# Changing a minibinder against a heavy-metal-associated domain

The surface this binder covers is made of two helices and their adjoining loops, with a pair of cysteines near the start of the first helix. It belongs to a heavy-metal-associated domain-containing protein from Pseudomonadota. The binder, a helical minibinder of 81 residues, faces it with its second and fourth helices.

Target sequence: MPSFDVRGMSCGHCVKAVTTSIHEIDPTAKVDVDLATGRVEVDSNRPADAIAKAIVEAGYEARPIS

Starting binder: SSPMARELLKLSDDELFEYVNSVFRRVHAMMVKRIGGREERRRAARETVSLFKQLAEGVKNPSLREFIQGHVAKLEALLAQ

Modelled complex:
């Protein structure tokens, strides 16, 4: 299950924006965001690069870390 | 503040979040993907920054204010390039 280091998330609405963008490409994805560390774990049938692009389209930097 | 900002500040937090999120995503994509003319992209980004700053000054919800301010910072960074 891919994890991402996501830069630029500072608030609860940021979590909502990231989660919403991921759900647009996979509505069944399970998204876990740790705001304190910036780690985002995604359980999805979509490839990791598609998930990373969705996070970037929400306005955040995303780097895979697992 | 502008008449547009005053009308937008009458929205609920959820409605304002959706507005800010949708406008930001469109303008951010224009800047990053270089959609359209450079002057038009930068004008759209500057107008968005101006509006978002006014919204951030009027919004009471701290999380929503930080969200808007974060988007302002992202657009300003793109404009500086």
């Amino acid at each position: 299950m891919p994890s991402f280091d996501v830069r630029g998330m500072s608030c609860g609405h940021c979590v909502k924006a990231v989660t919403t963008s991921i759900h647009e490409i996979d509505p069944t994805a399970k998204v876990d965001v740790d705001l304190a560390t910036g780690r985002v774990e995604v359980d999805s049938n979509r490839p990791a690069d598609a998930i990373a692009k969705a996070i970037v389209e929400a306005g955040y930097e995303a780097r895979p870390i697992s | 503040s502008s008449p547009m900002a005053r009308e937008l500040l009458k929205l609920s937090d959820d409605e304002l979040f959706e507005y800010v999120n949708s406008v930001f995503r469109r303008v951010h994509a224009m800047m990053v993907k270089r959609i359209g003319g450079r002057e038009e992209r930068r004008r759209a980004a500057r107008e968005t920054v101006s509006l978002f700053k006014q919204l951030a000054e009027g919004v009471k919800n701290p999380s929503l204010r930080e969200f808007i301010q974060g988007h302002v910072a992202k657009l300003e960074a793109l404009l500086a390039q």

Every structure and outcome here is a computer prediction, with no experiment to confirm it. Each candidate makes one change to the binder and is compared with the best design so far.

1. Would changing glutamate 66 to alanine help or hurt binding to the target? It hurts, the prediction says. Glu66, on the binder's fourth helix, rests against the target's Cys11, and with alanine the binder has no reliable placement. A lone methyl group is probably too short to keep that contact, so glutamate stays.

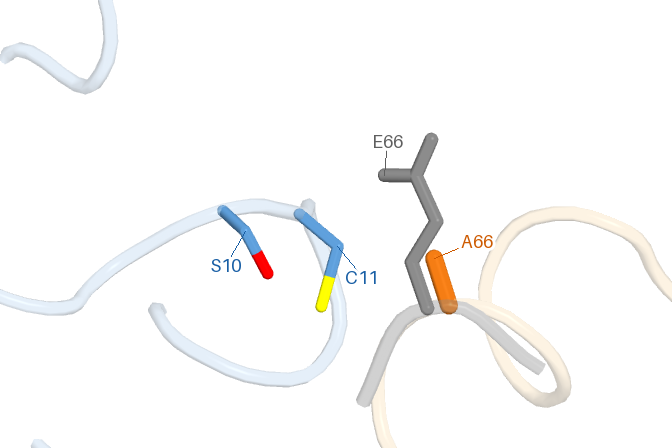
Glutamate 66 to alanine beside the target's Ser10 and Cys11, with the old side chain in gray, the new one in orange and target residues in blue. Here and below, any dashes link polar atoms that lie close in one sampled model; the description keeps to bonds found in a majority of the models.

2. How does changing aspartate 14 to histidine compare with the best design so far? It probably falls far short. Asp14, on the binder's second helix, forms a salt bridge with the target's Lys16. Histidine offers the lysine no negative charge, which may be why no convincing complex emerges.

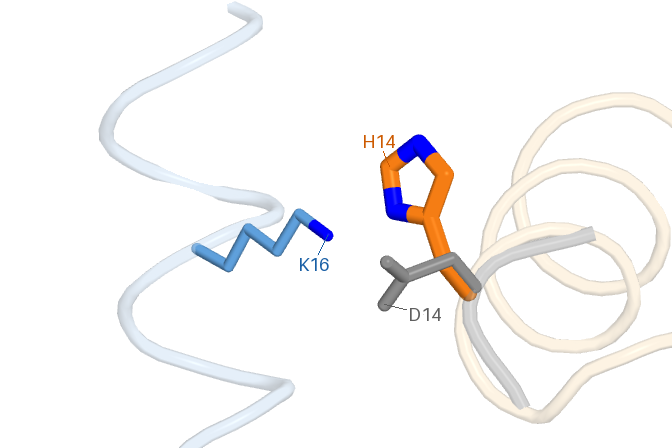
Aspartate 14 to histidine, laid onto the earlier design's pose, with the target's Lys16.

3. Is changing lysine 33 to tyrosine positive, negative or neutral for predicted affinity? Negative, most likely. Lys33, on the binder's second helix, only grazes the target's Glu57, yet with tyrosine the docking becomes uncertain. A loose attraction between opposite charges may be lost, but so faint a contact does not explain the result well.

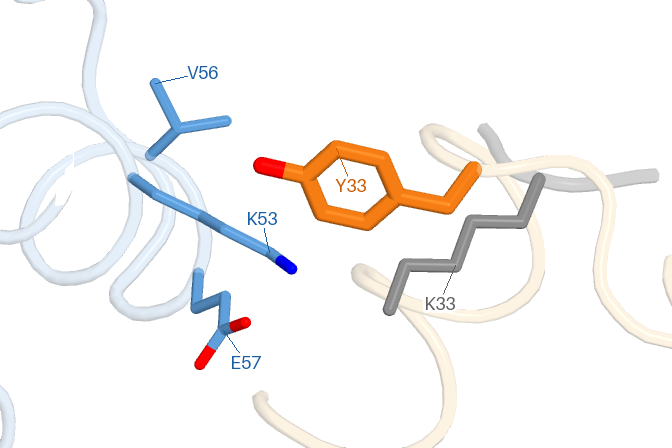
Lysine 33 to tyrosine, with the target's Lys53, Val56 and Glu57.

4. Is changing phenylalanine 67 to valine an upgrade for binding? No, it is predicted to be a large downgrade. From the binder's fourth helix, Phe67 lies against the target's Cys11, His13, Cys14 and Ala17. The valine candidate finds no dependable fit. Valine is hydrophobic too, but it presumably cannot span the patch that the ring covers.

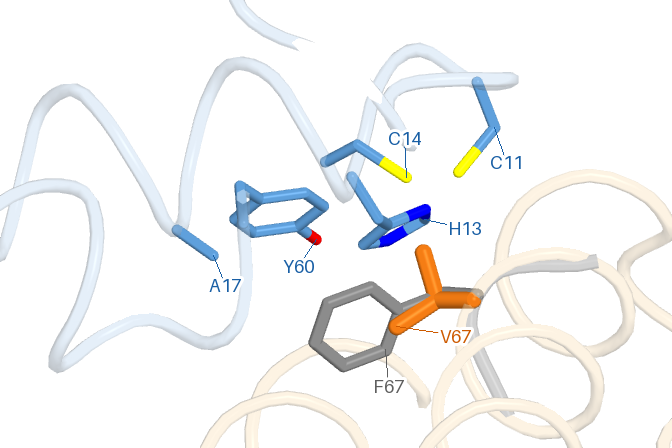
Phenylalanine 67 to valine, laid onto the earlier design's pose, with the target's Cys11, His13, Cys14, Ala17 and Tyr60.

5. Is changing histidine 28 to arginine expected to increase affinity? Yes, an increase is expected. His28, on the binder's second helix, only brushes the target's Val56, Glu57 and Gly59. Arginine settles against Val56 and hydrogen bonds to its backbone. Its length and its donor-rich tip seem to turn a near miss into a useful contact, and Arg28 is carried forward.

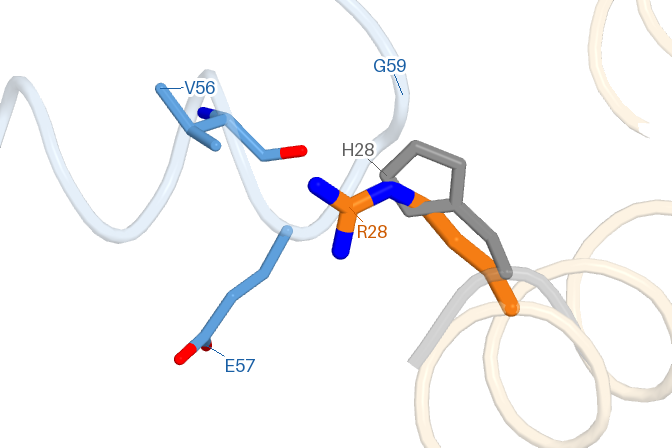
Histidine 28 to arginine, with the target's Val56, Glu57 and Gly59.

6. Should changing phenylalanine 17 to histidine be avoided? Yes, predicted binding drops sharply. Phe17, on the binder's second helix, presses against the target's His13, Lys16 and Ala17. Histidine keeps a ring, but the binder's position is no longer well defined. A smaller, more polar ring is probably a poor partner for the alanine's methyl group and the lysine's hydrocarbon stem.

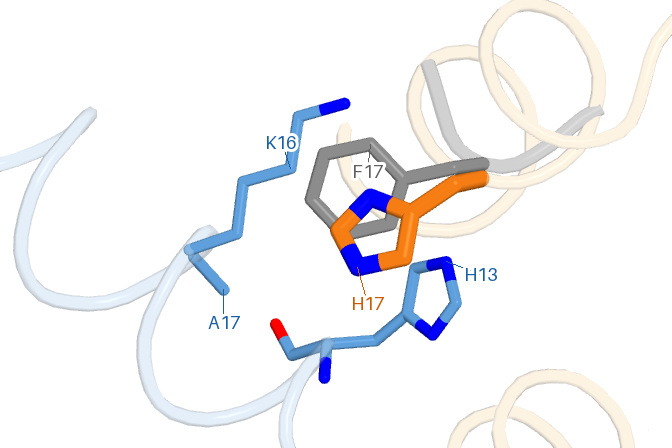
Phenylalanine 17 to histidine, laid onto the earlier design's pose, with the target's His13, Lys16 and Ala17.

7. Would changing arginine 28 to asparagine strengthen or weaken the binder's hold on the target? The predicted hold is far weaker. Arginine reaches the target's Val56 and its backbone, whereas asparagine leaves no trustworthy complex to inspect. Asparagine can also donate hydrogen bonds, so the missing ingredient is probably reach, perhaps along with positive charge. Arg28 stays.

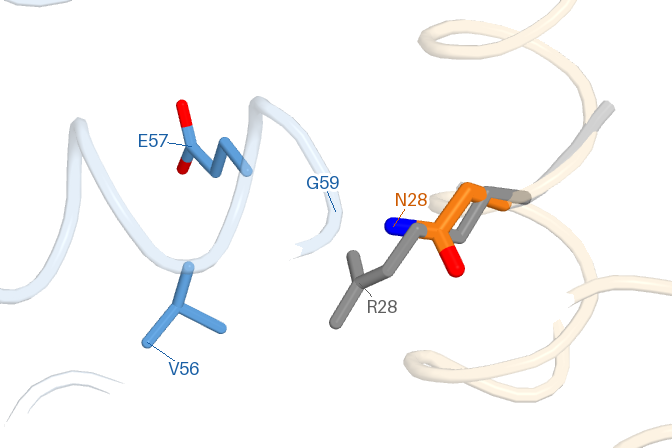
Arginine 28 to asparagine, with the target's Val56, Glu57 and Gly59.

8. How does changing phenylalanine 67 to arginine measure up to the best design so far? It probably does much worse. In that design the ring sits on the target's His13, Cys14 and Ala17, and with arginine the binder cannot be placed with any certainty. Together with the valine result, this suggests that the site needs both bulk and a nonpolar face.

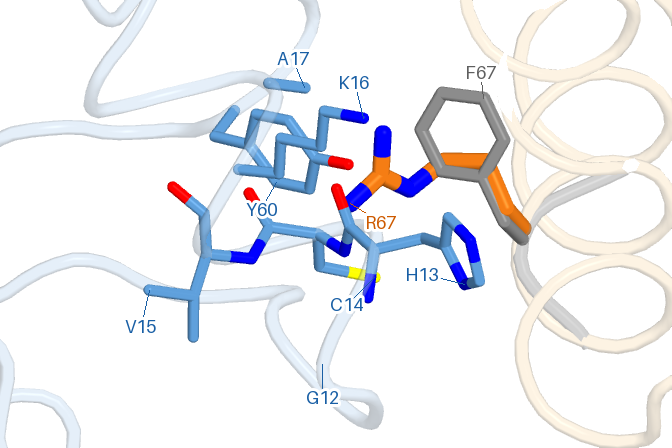
Phenylalanine 67 to arginine, laid onto the earlier design's pose, with the target's Gly12 through Ala17 and Tyr60.

9. Does changing leucine 64 to histidine rate as positive, negative or neutral for predicted affinity? Strongly negative, most likely. Leu64, on the binder's fourth helix, leans on the target's His13 and hydrogen bonds to it through its own backbone. The candidate has no clear binding mode. Since histidine has the same backbone, the likely trouble is a rigid, polar ring in place of a pliable hydrophobic side chain.

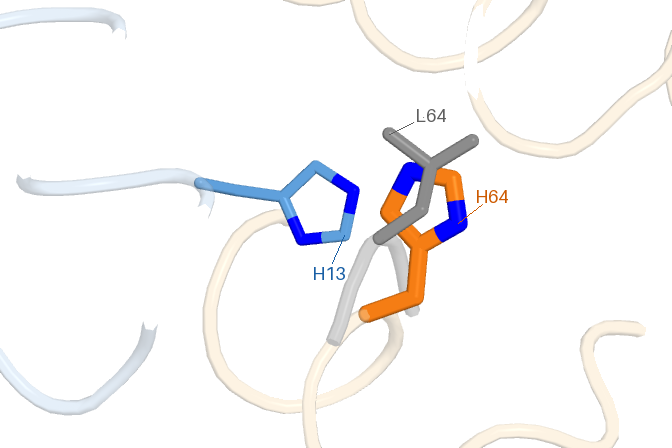
Leucine 64 to histidine, with the target's His13.

10. Is changing arginine 25 to lysine an upgrade for binding? Yes, it is a predicted upgrade. Arg25, on the binder's second helix, forms a salt bridge with the target's Glu24. Lysine keeps the bridge and adds a hydrogen bond to the target's Ser21, one helical turn away. Its compact charged tip appears better placed to serve both partners, and Lys25 joins Arg28 in the best design so far.

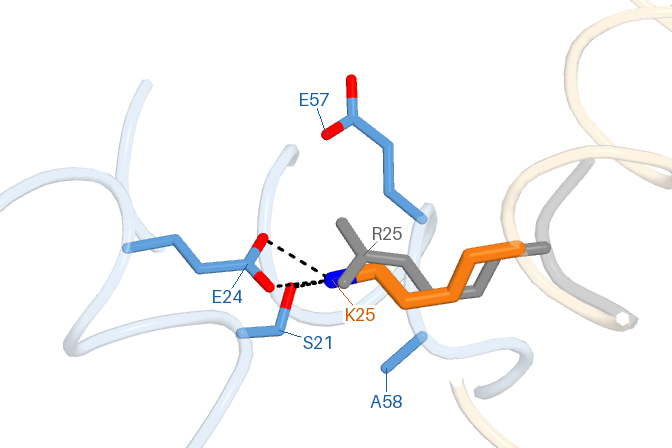
Arginine 25 to lysine, with the target's Ser21, Glu24, Glu57 and Ala58.

11. Is changing serine 63 to threonine expected to raise affinity? No, a large decrease is expected. Ser63, on the binder's fourth helix, hydrogen bonds to the backbone of the target's Gly12 and His13, and to the His13 side chain. Threonine merely skims the target's Cys11 and His13, perhaps because its extra methyl keeps the hydroxyl out of position. The binder's Leu64 also loses its hydrogen bond to His13, and its Glu66 comes off Cys11. A new salt bridge from the binder's Glu18 to the target's Lys16 does not make up the loss.

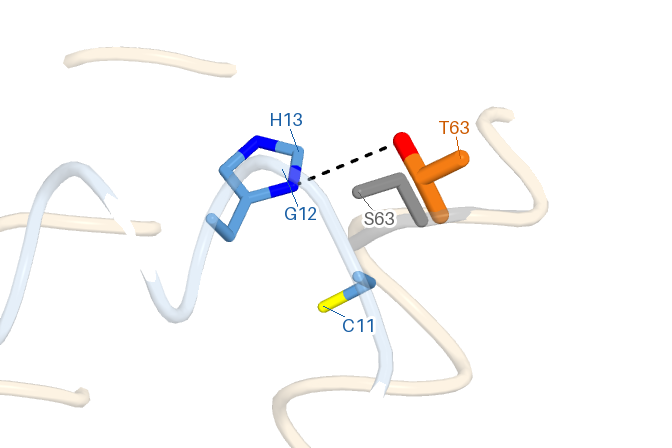
Serine 63 to threonine, with the target's Cys11, Gly12 and His13.

12. Should changing glutamate 66 to aspartate be avoided? Not necessarily, as predicted binding is about the same. In the best design so far, Glu66 touches the target's Ser10 and Cys11 and hydrogen bonds to Ser10. The shorter aspartate keeps only the Cys11 contact, which suggests that Ser10 contributes little. With nothing gained, glutamate stays.

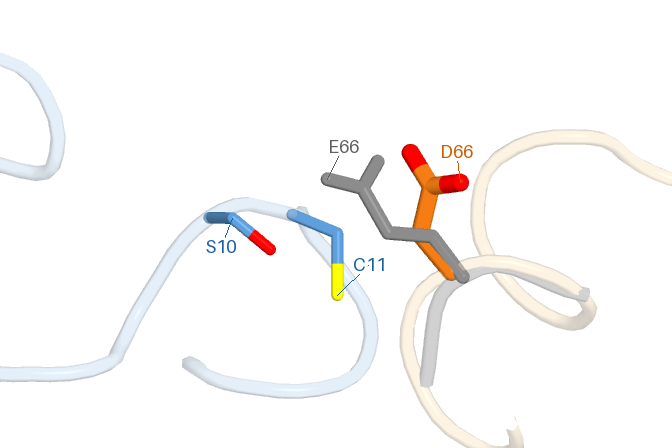
Glutamate 66 to aspartate, with the target's Ser10 and Cys11.

13. Would changing serine 63 to aspartate tighten or loosen binding? It tightens it, according to the prediction. Aspartate keeps serine's hydrogen bonds to the target's Gly12 and His13 and now fits closely against both, as well as the neighboring Cys11. The binder's Leu64 gives up its backbone hydrogen bond. Gly12 and His13 begin a target helix, where exposed backbone NH groups generally welcome a negative charge, so the carboxylate probably acts as a helix cap. Asp63 is carried forward.

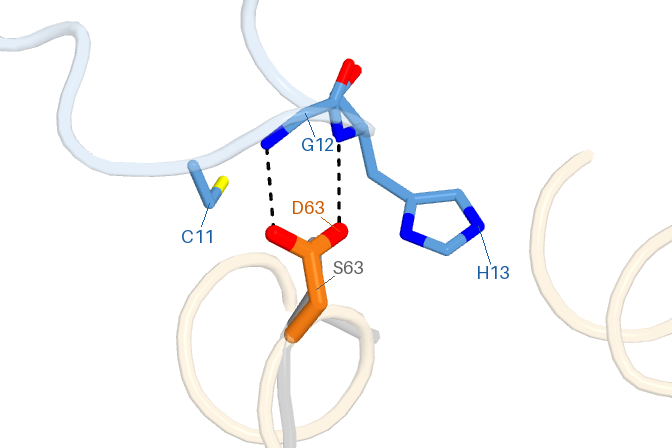
Serine 63 to aspartate, with the target's Cys11, Gly12 and His13.

14. How does changing aspartate 63 to glycine compare with the best design so far? It probably trails by a wide margin. Without a side chain, the hydrogen bonds disappear, leaving only faint contact with the target's Cys11 and His13. As with threonine, the binder's Glu66 leaves Cys11 while its Glu18 pairs with the target's Lys16. The repeated pattern suggests that the binder shifts once position 63 lets go.

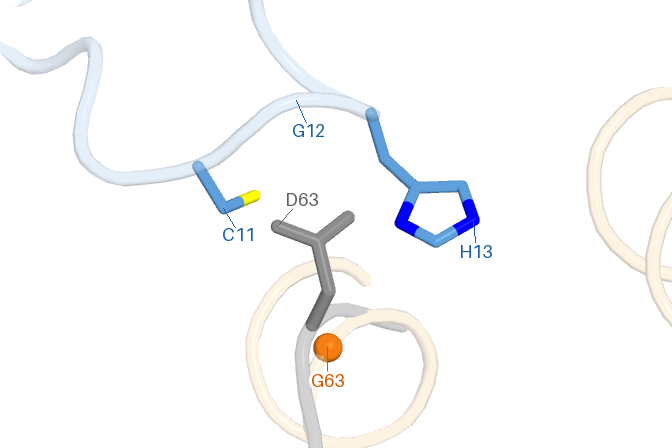
Aspartate 63 to glycine, with the target's Cys11, Gly12 and His13.

15. Is changing phenylalanine 17 to isoleucine positive, negative or neutral for computed affinity? Most likely very negative. The ring's contacts with the target's His13, Lys16 and Ala17 give way to an unsettled complex. Isoleucine is nonpolar and histidine is aromatic, yet both fare badly, so this position seems to need a broad, flat, nonpolar surface.

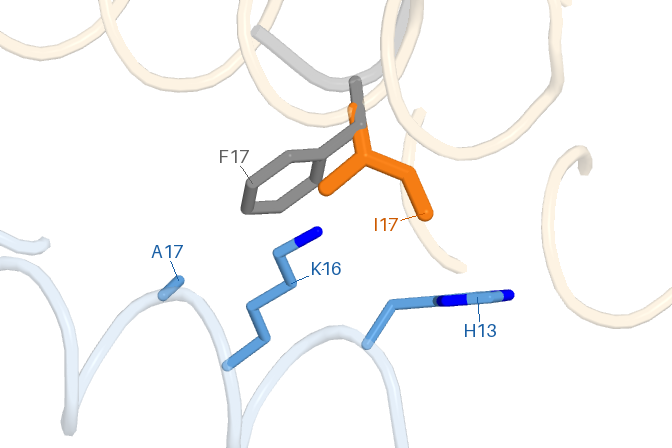
Phenylalanine 17 to isoleucine, with the target's His13, Lys16 and Ala17.

16. Is changing asparagine 21 to aspartate an upgrade for binding? No, it is a predicted downgrade. Asn21, on the binder's second helix, hardly reaches the target's Ala17, and aspartate makes only glancing contact with Ala17 and nearby Thr20. The binder's Phe24 and Lys25 even gain contact with the target's Ala58, so the contacts do not explain the loss. An unpaired charge near the interface is one possible cost.

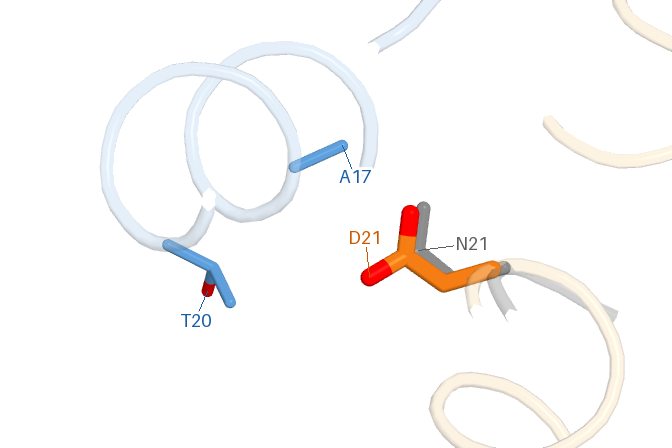
Asparagine 21 to aspartate, with the target's Ala17 and Thr20.

17. Is changing glutamate 66 to isoleucine expected to increase affinity? No, it is expected to stay about the same. Isoleucine lies against the target's Ser10 and Cys11 but cannot make glutamate's hydrogen bond. Since aspartate is also tolerated and alanine is not, having enough side chain to reach Cys11 appears to matter more than charge. Glutamate is kept.

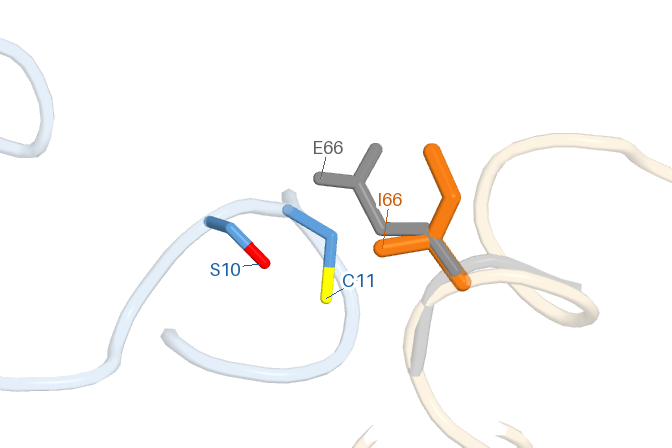
Glutamate 66 to isoleucine, with the target's Ser10 and Cys11.

The best design overall is candidate 13, which combines histidine 28 to arginine, arginine 25 to lysine and serine 63 to aspartate. It is predicted to bind far better than the starting design, and its interface is modelled with confidence.

Final binder: SSPMARELLKLSDDELFEYVNSVFKRVRAMMVKRIGGREERRRAARETVSLFKQLAEGVKNPDLREFIQGHVAKLEALLAQ

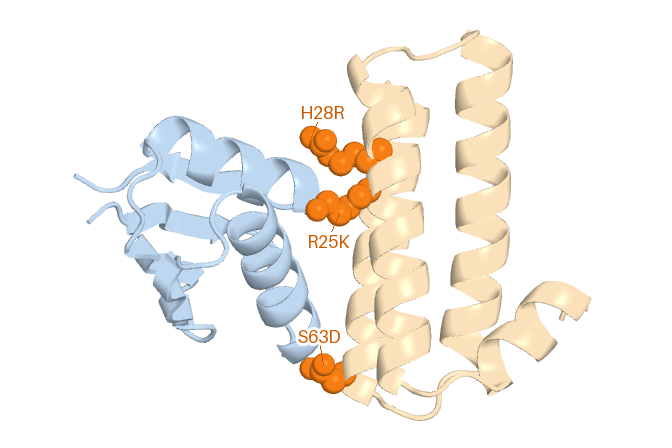
The whole final complex, with the target in pale blue, the binder in pale orange and the binder's changed side chains, Lys25, Arg28 and Asp63, as orange spheres.

So what does this target want from a binder? The predictions favor a nonpolar core around the target's His13 and Ala17, supplied by the binder's Phe17, Leu64 and Phe67. Smaller or more polar replacements for either phenylalanine fare much worse, as does histidine in place of the leucine. Beside that core, they favor aspartate at binder position 63 to accept hydrogen bonds from the start of the target's first helix. Serine serves less well, and threonine and glycine are best avoided.

Around the edges, the predictions favor matched charges and sufficient reach: the binder's Asp14 for the target's Lys16, its Lys25 for the target's Ser21 and Glu24, and its long Arg28 for the target's Val56, a contact that persists in the final design without the earlier hydrogen bond. Binder position 66 accepts glutamate, aspartate or isoleucine, all of which reach the target's Cys11. The binder's Phe24 and Lys74 cover the target loop at Gly59 and Tyr60, though no candidate tests them. On the binder, the predictions argue against histidine at 14, asparagine at 28 and alanine at 66, and also against aspartate at 21 and tyrosine at 33, even though the original residues there scarcely meet the target.